Client: My target is an HTH merR-type domain-containing protein from Actinomycetes: MLIGEFAHRTGVSARALRHYEDQGLLEPVRDTNGYRHYDASDVTVVDQIQAMISAGLGTNMIRRYLDCARTGVHGTSLELCPDLRSELDRIAARLTRQQAAVAATRQRLAELTGTQLVTDERADTLG

My starting nanobody is: EVQLVESGGGLVQAGGSLRLFCAASGFISANRTSAWLRQAPGKRREWVALIYESGNTYYADSVKDRFTISRDNAKNTVSLQMNSLKPEDTAIYFCARKYRGGRLLWGQGTQVTVSS

Folding the sequences together gives this model.
């Protein structure tokens, strides 16, 4: 499919798709007129790129993931990139700490305003 | 590392035919989008033909009705049948195939020379 239809299907702009090409993340085949041709299977690649950008990964890490991740009947494997697995685990740990910090901030705000926030199974506000 | 290797190039007289082949040194899904491109001396690389995952084909106007792209899924090869060759078809011909992670693999090219 051409870039216009592909942008519509993926929900990203044509400008973003050209940027992904320039960064070596997604390389379409070009026709005689220079138009970009994408496959339906490239939709998954765009989803992965967007998820990794949202998680704060740089272009080099995204490229390494796209090159070495293997999806089989049992899910996605990173056996070919153990160092990448370690980097992703560190990012996940950082995000977990950020989530906890946000939760603590919400509890402090609720205490300042006299508002009870719903929390985990304890459902108290001693935060 | 998977590599693409083109073959079947050579010297041919105008009006003649050649068939190019593109083989992979390792595993690539046989139905991935593939293309042939060419570059004549002093000119930019131009796209010649494409075959989609669906099997649909698309051609440059300059080669339409003379060239046919096809693939053999059992042999995991892509080919270009070139009929009614003209001196203007003289170029290095490159195979490109979609690869894992949305990347393109490129061959090193094969020379086609059409003499009048």
């Amino acid at each position: 499919m051409l870039i216009g239809e592909f942008a519509h299907r993926t929900g990203v702009s044509a400008r973003a798709l050209r940027h992904y090409e320039d960064q070596g993340l997604l390389e379409p085949v070009r026709d005689t007129n220079g138009y970009r041709h994408y496959d339906a299977s490239d939709v998954t690649v765009v989803d992965q790129i967007q998820a990794m950008i949202s998680a704060g990964l740089g272009t080099n890490m995204i490229r390494r993931y796209l090159d070495c991740a293997r999806t089989g009947v049992h899910g996605t494997s990173l056996e070919l990139c153990p160092d990448l697995r370690s980097e992703l685990d560190r990012i996940a740990a950082r995000l977990t700490r950020q989530q906890a910090a946000v939760a603590a901030t919400r509890q402090r705000l609720a205490e300042l305003t006299g508002t009870q926030l719903v929390t985990d199974e304890r459902a108290d506000t001693l935060g | 590392e998977v590599q693409l290797v083109e073959s079947g190039g050579g010297l041919v007289q105008a009006g003649g035919s050649l068939r190019l082949f593109c083989a992979a040194s390792g595993f690539i899904s046989a139905n991935r989008t593939s293309a042939w491109l060419r570059q004549a001396p002093g000119k930019r690389r131009e796209w010649v033909a494409l075959i989609y995952e669906s099997g649909n084909t698309y051609y440059a106007d300059s080669v339409k009705d003379r060239f046919t792209i096809s693939r053999d899924n059992a042999k995991n090869t892509v080919s270009l049948q070139m009929n009614s060759l003209k001196p203007e078809d003289t170029a290095i011909y490159f195979c490109a195939r979609k690869y894992r992670g949305g990347r393109l693999l490129w061959g090193q090219g094969t020379q086609v020379t059409v003499s009048s």

How does it sit?

Consultant: Every structure and binding outcome here comes from computational prediction, not measurement. Numbering runs sequentially along each chain, without an antibody scheme.

The binder's CDR3 hydrogen-bonds to target E27, while binder K98 and R103 form salt bridges with target D42 and D67. CDR1 and CDR2 meet target V29, H37, D39 and S41, and framework W47 lies against target R30 to T32. Each design is compared with the parent, meaning the best so far.

Client: Take E to Y at position 53, G to Y at position 102 and R to H at position 103. The originals contact target D39 and S41, E27, and D67, respectively. I need a binder at least as good as the parent. Does this clear that bar?

Consultant: No, it is predicted to fall far short. No reliable pose emerges. Losing the salt bridge to target D67 may matter, but the three substitutions cannot be separated.

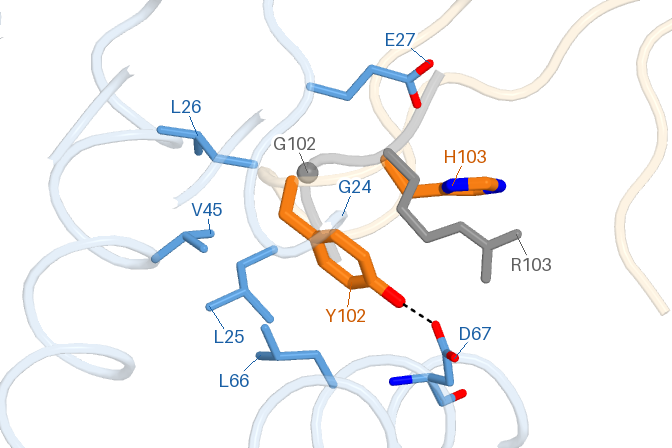
G to Y at position 102 and R to H at position 103 near target E27 and D67, with old side chains gray, new ones orange and target residues blue. Dashes in these pictures mark polar contacts in a single prediction; the description keeps to bonds found in a majority of the models.

Client: Suppose Y to E at position 58, R to S at position 103 and L to Q at position 104 are present, replacing residues that touch target H37, D67, and E27 with V29. Would the binder be poorer?

Consultant: Yes, far poorer in the prediction, with no settled placement. Giving up both a salt bridge and nonpolar packing is a plausible cause.

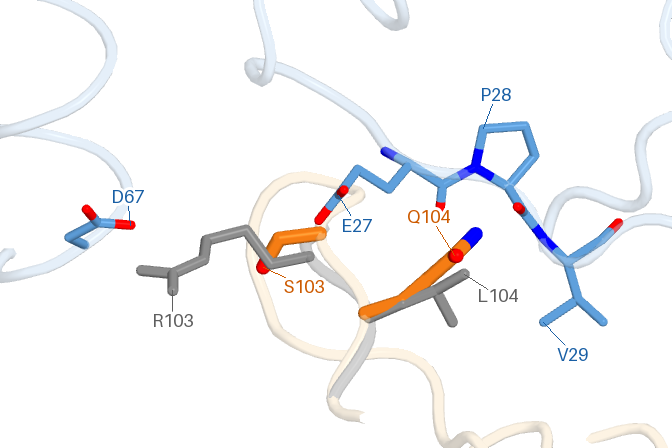
R to S at position 103 and L to Q at position 104, overlaid on the parent's pose near target E27, V29 and D67.

Client: Binder G102 pairs with target E27's backbone, and L104 rests against target E27 and V29. True or false: G to S at position 102 with L to V at position 104 binds less tightly than the parent.

Consultant: True, predicted binding is much weaker. The pose is uncertain, so contacts cannot explain why.

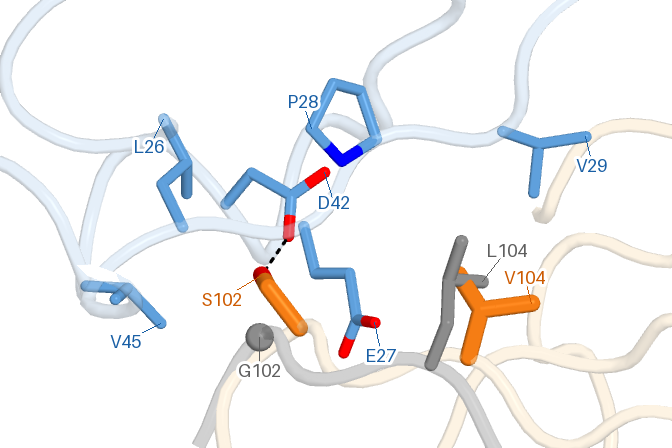
G to S at position 102 and L to V at position 104 near target E27, V29 and D42.

Client: Next come G to I at position 101, R to Y at position 103 and L to A at position 104. Binder G101 grazes target L25, V45 and L66; the others meet target D67, E27 and V29. Is this predicted to be the better binder?

Consultant: No, predicted far worse, without a dependable pose. Added bulk may distort the loop just as it gives up charge and packing.

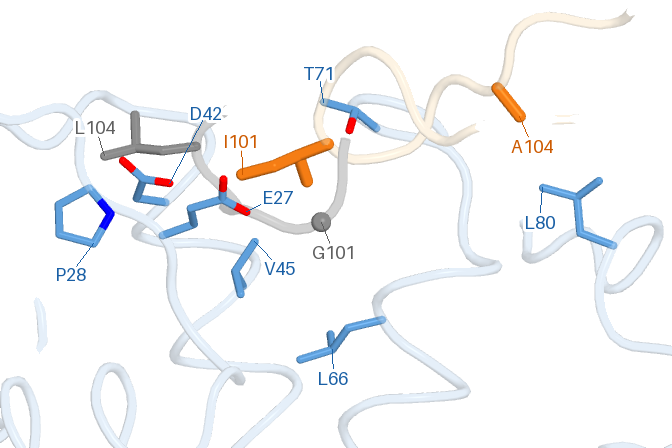
G to I at position 101 and L to A at position 104 near target E27, V45 and L66.

Client: Binder Y52 touches and hydrogen-bonds to target H37, while L104 covers target E27 and V29. Does Y to W at position 52 with L to K at position 104 favor binding or disfavor it?

Consultant: The pair disfavors predicted binding and leaves the placement unclear. Tryptophan lacks tyrosine's hydroxyl, and lysine may suit nonpolar target V29 poorly; either could contribute.

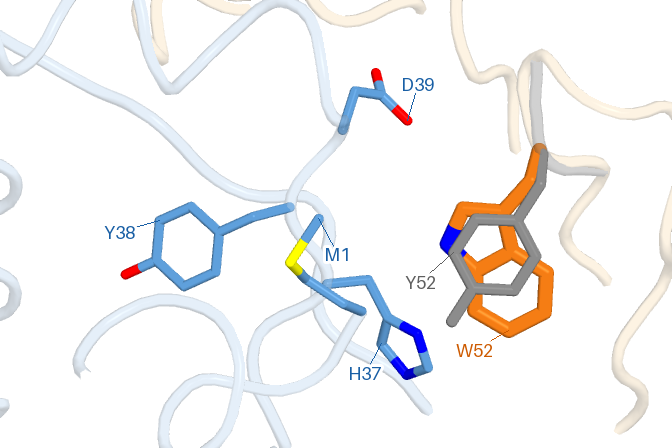
Y to W at position 52, overlaid on the parent's pose near target M1 and H37.

Client: Consider T to S at position 33, L to F at position 50 and R to F at position 103. The originals engage target D39, V29 with H37, and D67. Does this design at least match the parent?

Consultant: No, its computed binding falls far short, and no clear pose forms. Crowding at position 50 or the missing charge at 103 could be responsible.

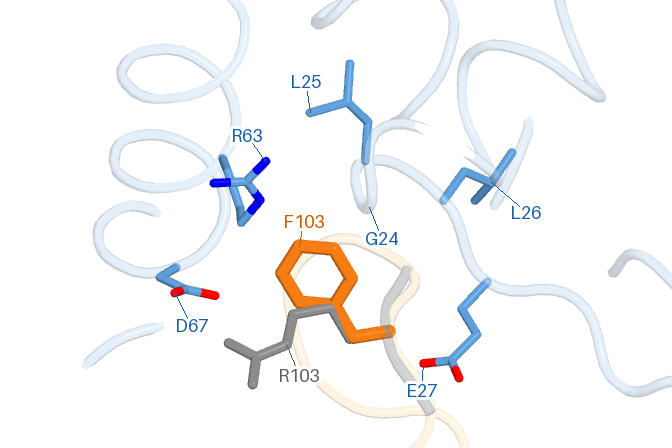
R to F at position 103 near target R63 and D67.

Client: Binder E53 hydrogen-bonds to target S41 beside the like-charged D39, and binder G102 bonds to target E27's backbone. Suppose we have E to D at position 53 and G to S at position 102. Would the binder be poorer?

Consultant: No, it is predicted to be better, and both substitutions enter the parent. S102 keeps the backbone pairing, adds hydrogen bonds to target D42 and E27's backbone, and nestles against target L26 and V45. D53 bonds to target A40's backbone, and binder R32 gains salt bridges with target D39 and D42.

A small hydroxyl side chain seems to suit the partly polar niche at 102. Yet the same serine fares badly alongside valine at 104 in the earlier design, so its value apparently depends on context.

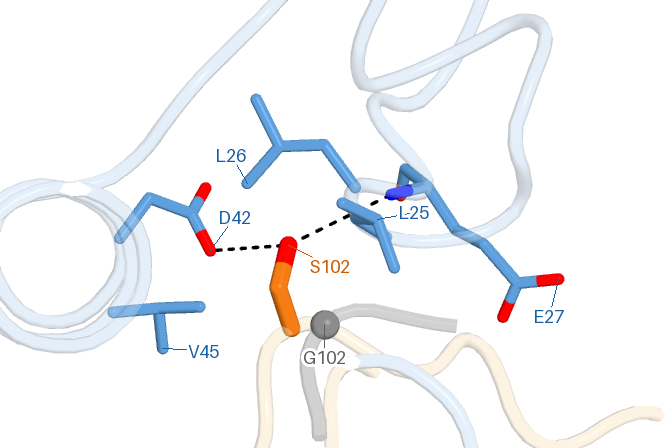
G to S at position 102 near target L26, E27, D42 and V45.

Client: Binder R100 now lies against target R70 and bonds to target G72's backbone. True or false: R to F at position 100 weakens binding.

Consultant: False; predicted binding is roughly equal, and the parent stays. F100 still leans on target R70. Relief from charge repulsion may offset the lost hydrogen bond.

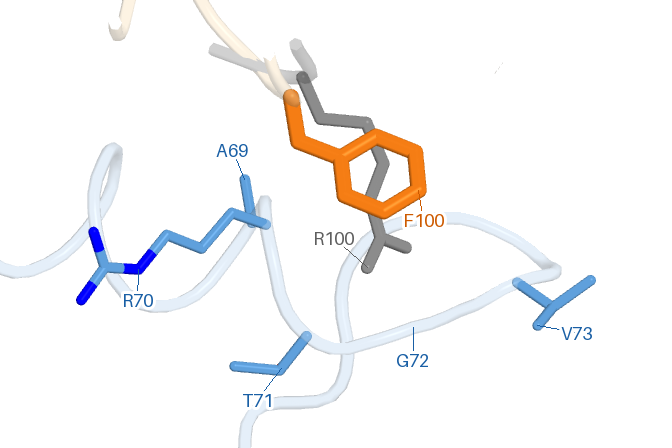
R to F at position 100 near target R70 and G72.

Client: Binder R32 bridges to target D39 and D42, and Y52 bonds to target H37. Is R to S at position 32 with Y to H at position 52 predicted to be better?

Consultant: No, predicted worse. H52 stays against target H37 and bonds to the backbones of target M1 and Y38, but S32 only brushes target D39. The lost salt bridges probably outweigh the gains, though neighboring contacts shift too.

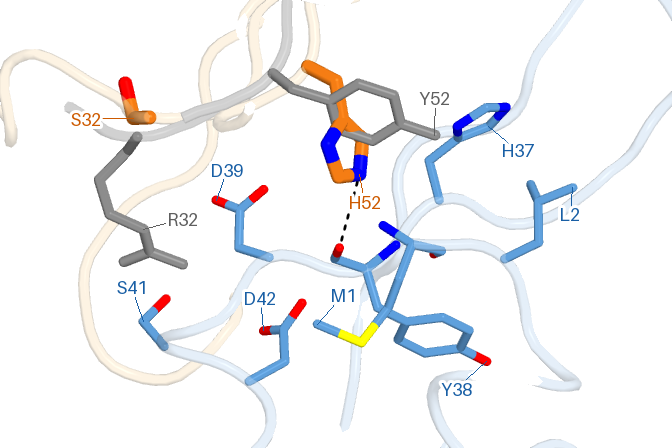
R to S at position 32 and Y to H at position 52 near target H37, D39 and D42.

Client: Binder Y58 rests on target H37. Does Y to H at position 58 favor binding or disfavor it?

Consultant: It favors predicted binding and is carried forward. The smaller H58 makes no consistent target contact in this design, so the contacts leave the gain unexplained.

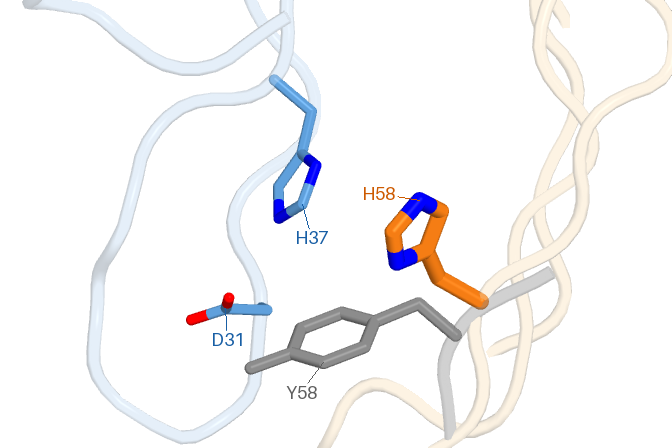
Y to H at position 58 near target D31 and H37.

Client: Now take T to I at position 33, Y to D at position 52 and L to V at position 104. The originals contact target D39, M1 with H37, and E27 with V29. I need at least the parent's binding. Does this clear that bar?

Consultant: Yes, it is predicted to surpass it, and becomes the parent. I33 keeps its backbone bond to target D39 and spreads across target V29, H37, Y38 and D39. D52 has no lasting contact, while V104 holds target E27 but leaves V29. Binder W47 gains packing against target V29 and R30, although its bond to target T32 and binder R32's bridge to target D42 disappear.

Isoleucine's broader nonpolar contact is an attractive explanation, but this design does not isolate it.

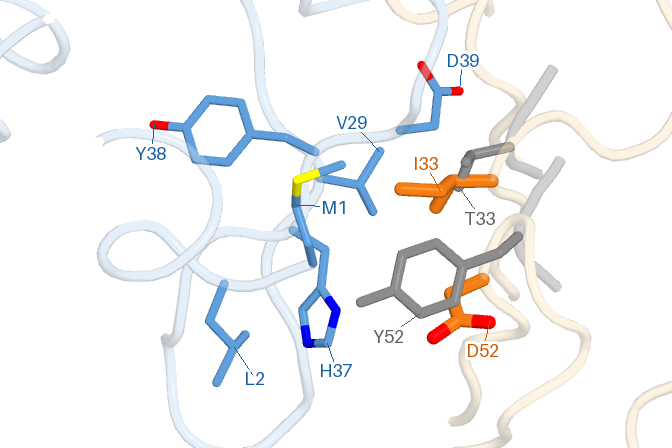
T to I at position 33 and Y to D at position 52 near target V29, H37, Y38 and D39.

Client: Suppose D to P at position 53, R to S at position 100 and S to G at position 102 are present. The parent's residues touch target D39 and A40, R70, and the niche around E27 and D42. Would the binder be poorer?

Consultant: Yes, far poorer as modelled, with no trustworthy pose. Glycine removes the hydrogen-bonding hydroxyl, and proline may strain CDR2.

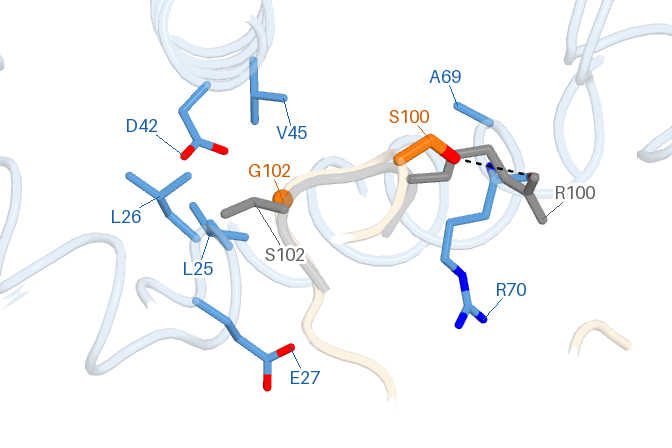
R to S at position 100 and S to G at position 102 near target E27, D42 and R70.

Client: Binder Y59's backbone bonds to target T32. Binder R103 bridges to target D67 and bonds to target G24's backbone, near target R63. True or false: Y to T at position 59 with R to Y at position 103 binds less tightly.

Consultant: True, much less tightly by prediction, and its placement is unresolved. Threonine could keep a backbone bond, so I suspect the arginine's loss more.

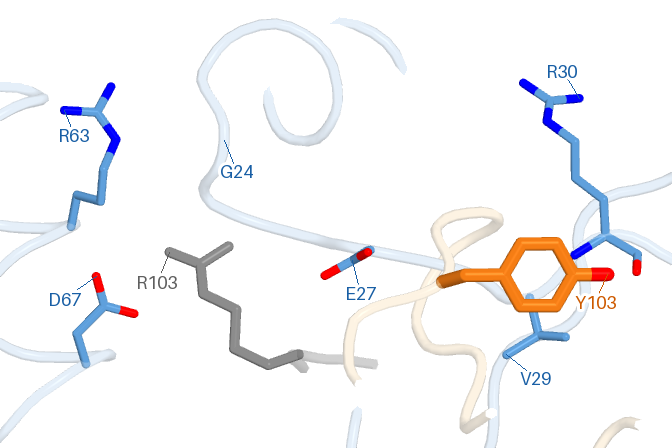
R to Y at position 103, overlaid on the parent's pose near target G24, R63 and D67.

Client: Binder L50 sits against target V29, D31 and H37, and R100 against target R70. Is L to N at position 50 with R to F at position 100 predicted to be better?

Consultant: No, predicted far worse, lacking a convincing pose. That phenylalanine is tolerated in an earlier parent, which suggests that polar asparagine is a poor replacement for leucine's hydrophobic packing.

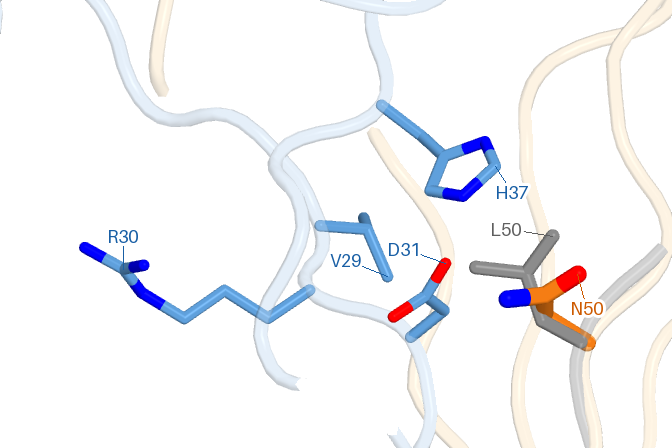
L to N at position 50, overlaid on the parent's pose near target V29, D31 and H37.

Client: Binder D53 meets target D39 and A40, and R100 meets target R70. Does D to R at position 53 with R to W at position 100 favor binding or disfavor it?

Consultant: It strongly disfavors computed binding, and no pose is well supported. Although arginine might attract target D39, either bulky newcomer may fit badly.

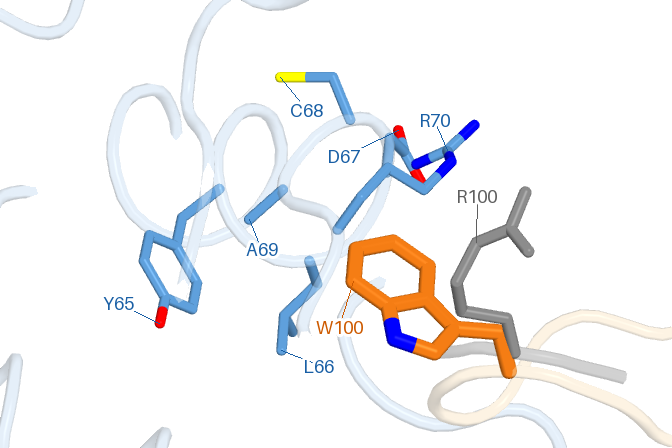
R to W at position 100, overlaid on the parent's pose near target D67 and R70.

Client: What about R to Y at position 103 alone, replacing the partner of target G24 and D67? Is that at least as good as the parent?

Consultant: No, it is expected to fall far short, with no definite pose. Here one substitution is enough. Tyrosine cannot form the salt bridge, and neither can serine, phenylalanine or neutral histidine, which plausibly links the losses involving this position.

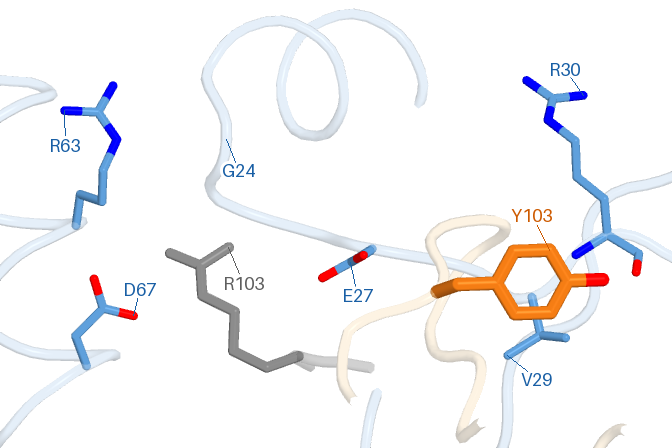
R to Y at position 103, laid onto the parent's pose beside target G24, E27 and D67.

Client: Suppose we have D to N at position 53, R to M at position 100 and S to T at position 102. The originals contact target D39 and A40, R70, and L26, E27, D42 and V45. Would the binder be poorer?

Consultant: Yes, it is predicted to be far poorer, with uncertain placement. Threonine's extra methyl may crowd serine's niche, but the two charge changes could also matter.

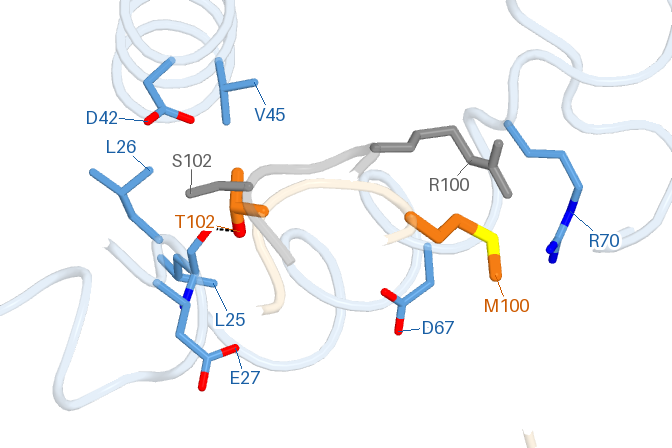
R to M at position 100 and S to T at position 102 near target E27, D42, V45 and R70.

Client: Which design is best overall?

Consultant: The predictions favor this one: EVQLVESGGGLVQAGGSLRLFCAASGFISANRISAWLRQAPGKRREWVALIDDSGNTHYADSVKDRFTISRDNAKNTVSLQMNSLKPEDTAIYFCARKYRGSRVLWGQGTQVTVSS

It carries I33, D52, D53, H58, S102 and V104. Its predicted binding is far better than the starting design's, with moderate confidence in the interface.

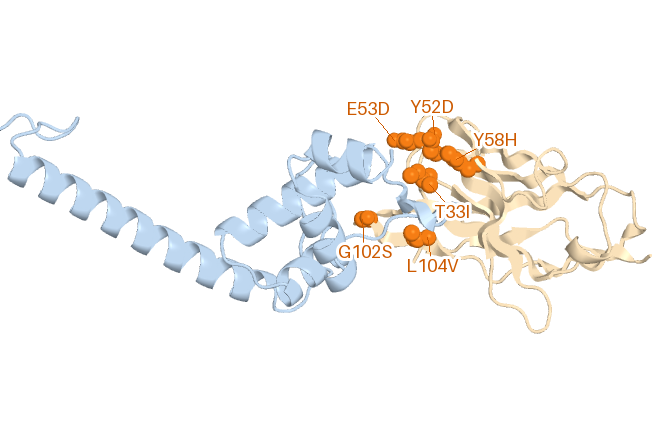
The final complex, with the target pale blue, the binder pale orange and side chains that differ from the start as orange spheres.

Client: So what does this target want from a binder?

Consultant: The predictions favor hydrophobic side chains at binder positions 33, 47 and 50, covering the patch around target V29 and H37. They also favor positive charges at binder R32, K98 and especially R103, facing target D39, D42 and D67.

CDR3 should keep its backbone bonds to target E27, with a small serine at 102 and leucine or, in some contexts, valine at 104. The favored serine arrives with a short aspartate at 53, so neither earns sole credit. Histidine is preferred to tyrosine at 58, while 52 need not touch the target, and 100 accepts phenylalanine in one parent.

Above all, the predictions argue against replacing R103. More tentatively, since these substitutions come in groups, avoid removing R32, making position 50 polar, or adding bulk at 53, 101 or 102.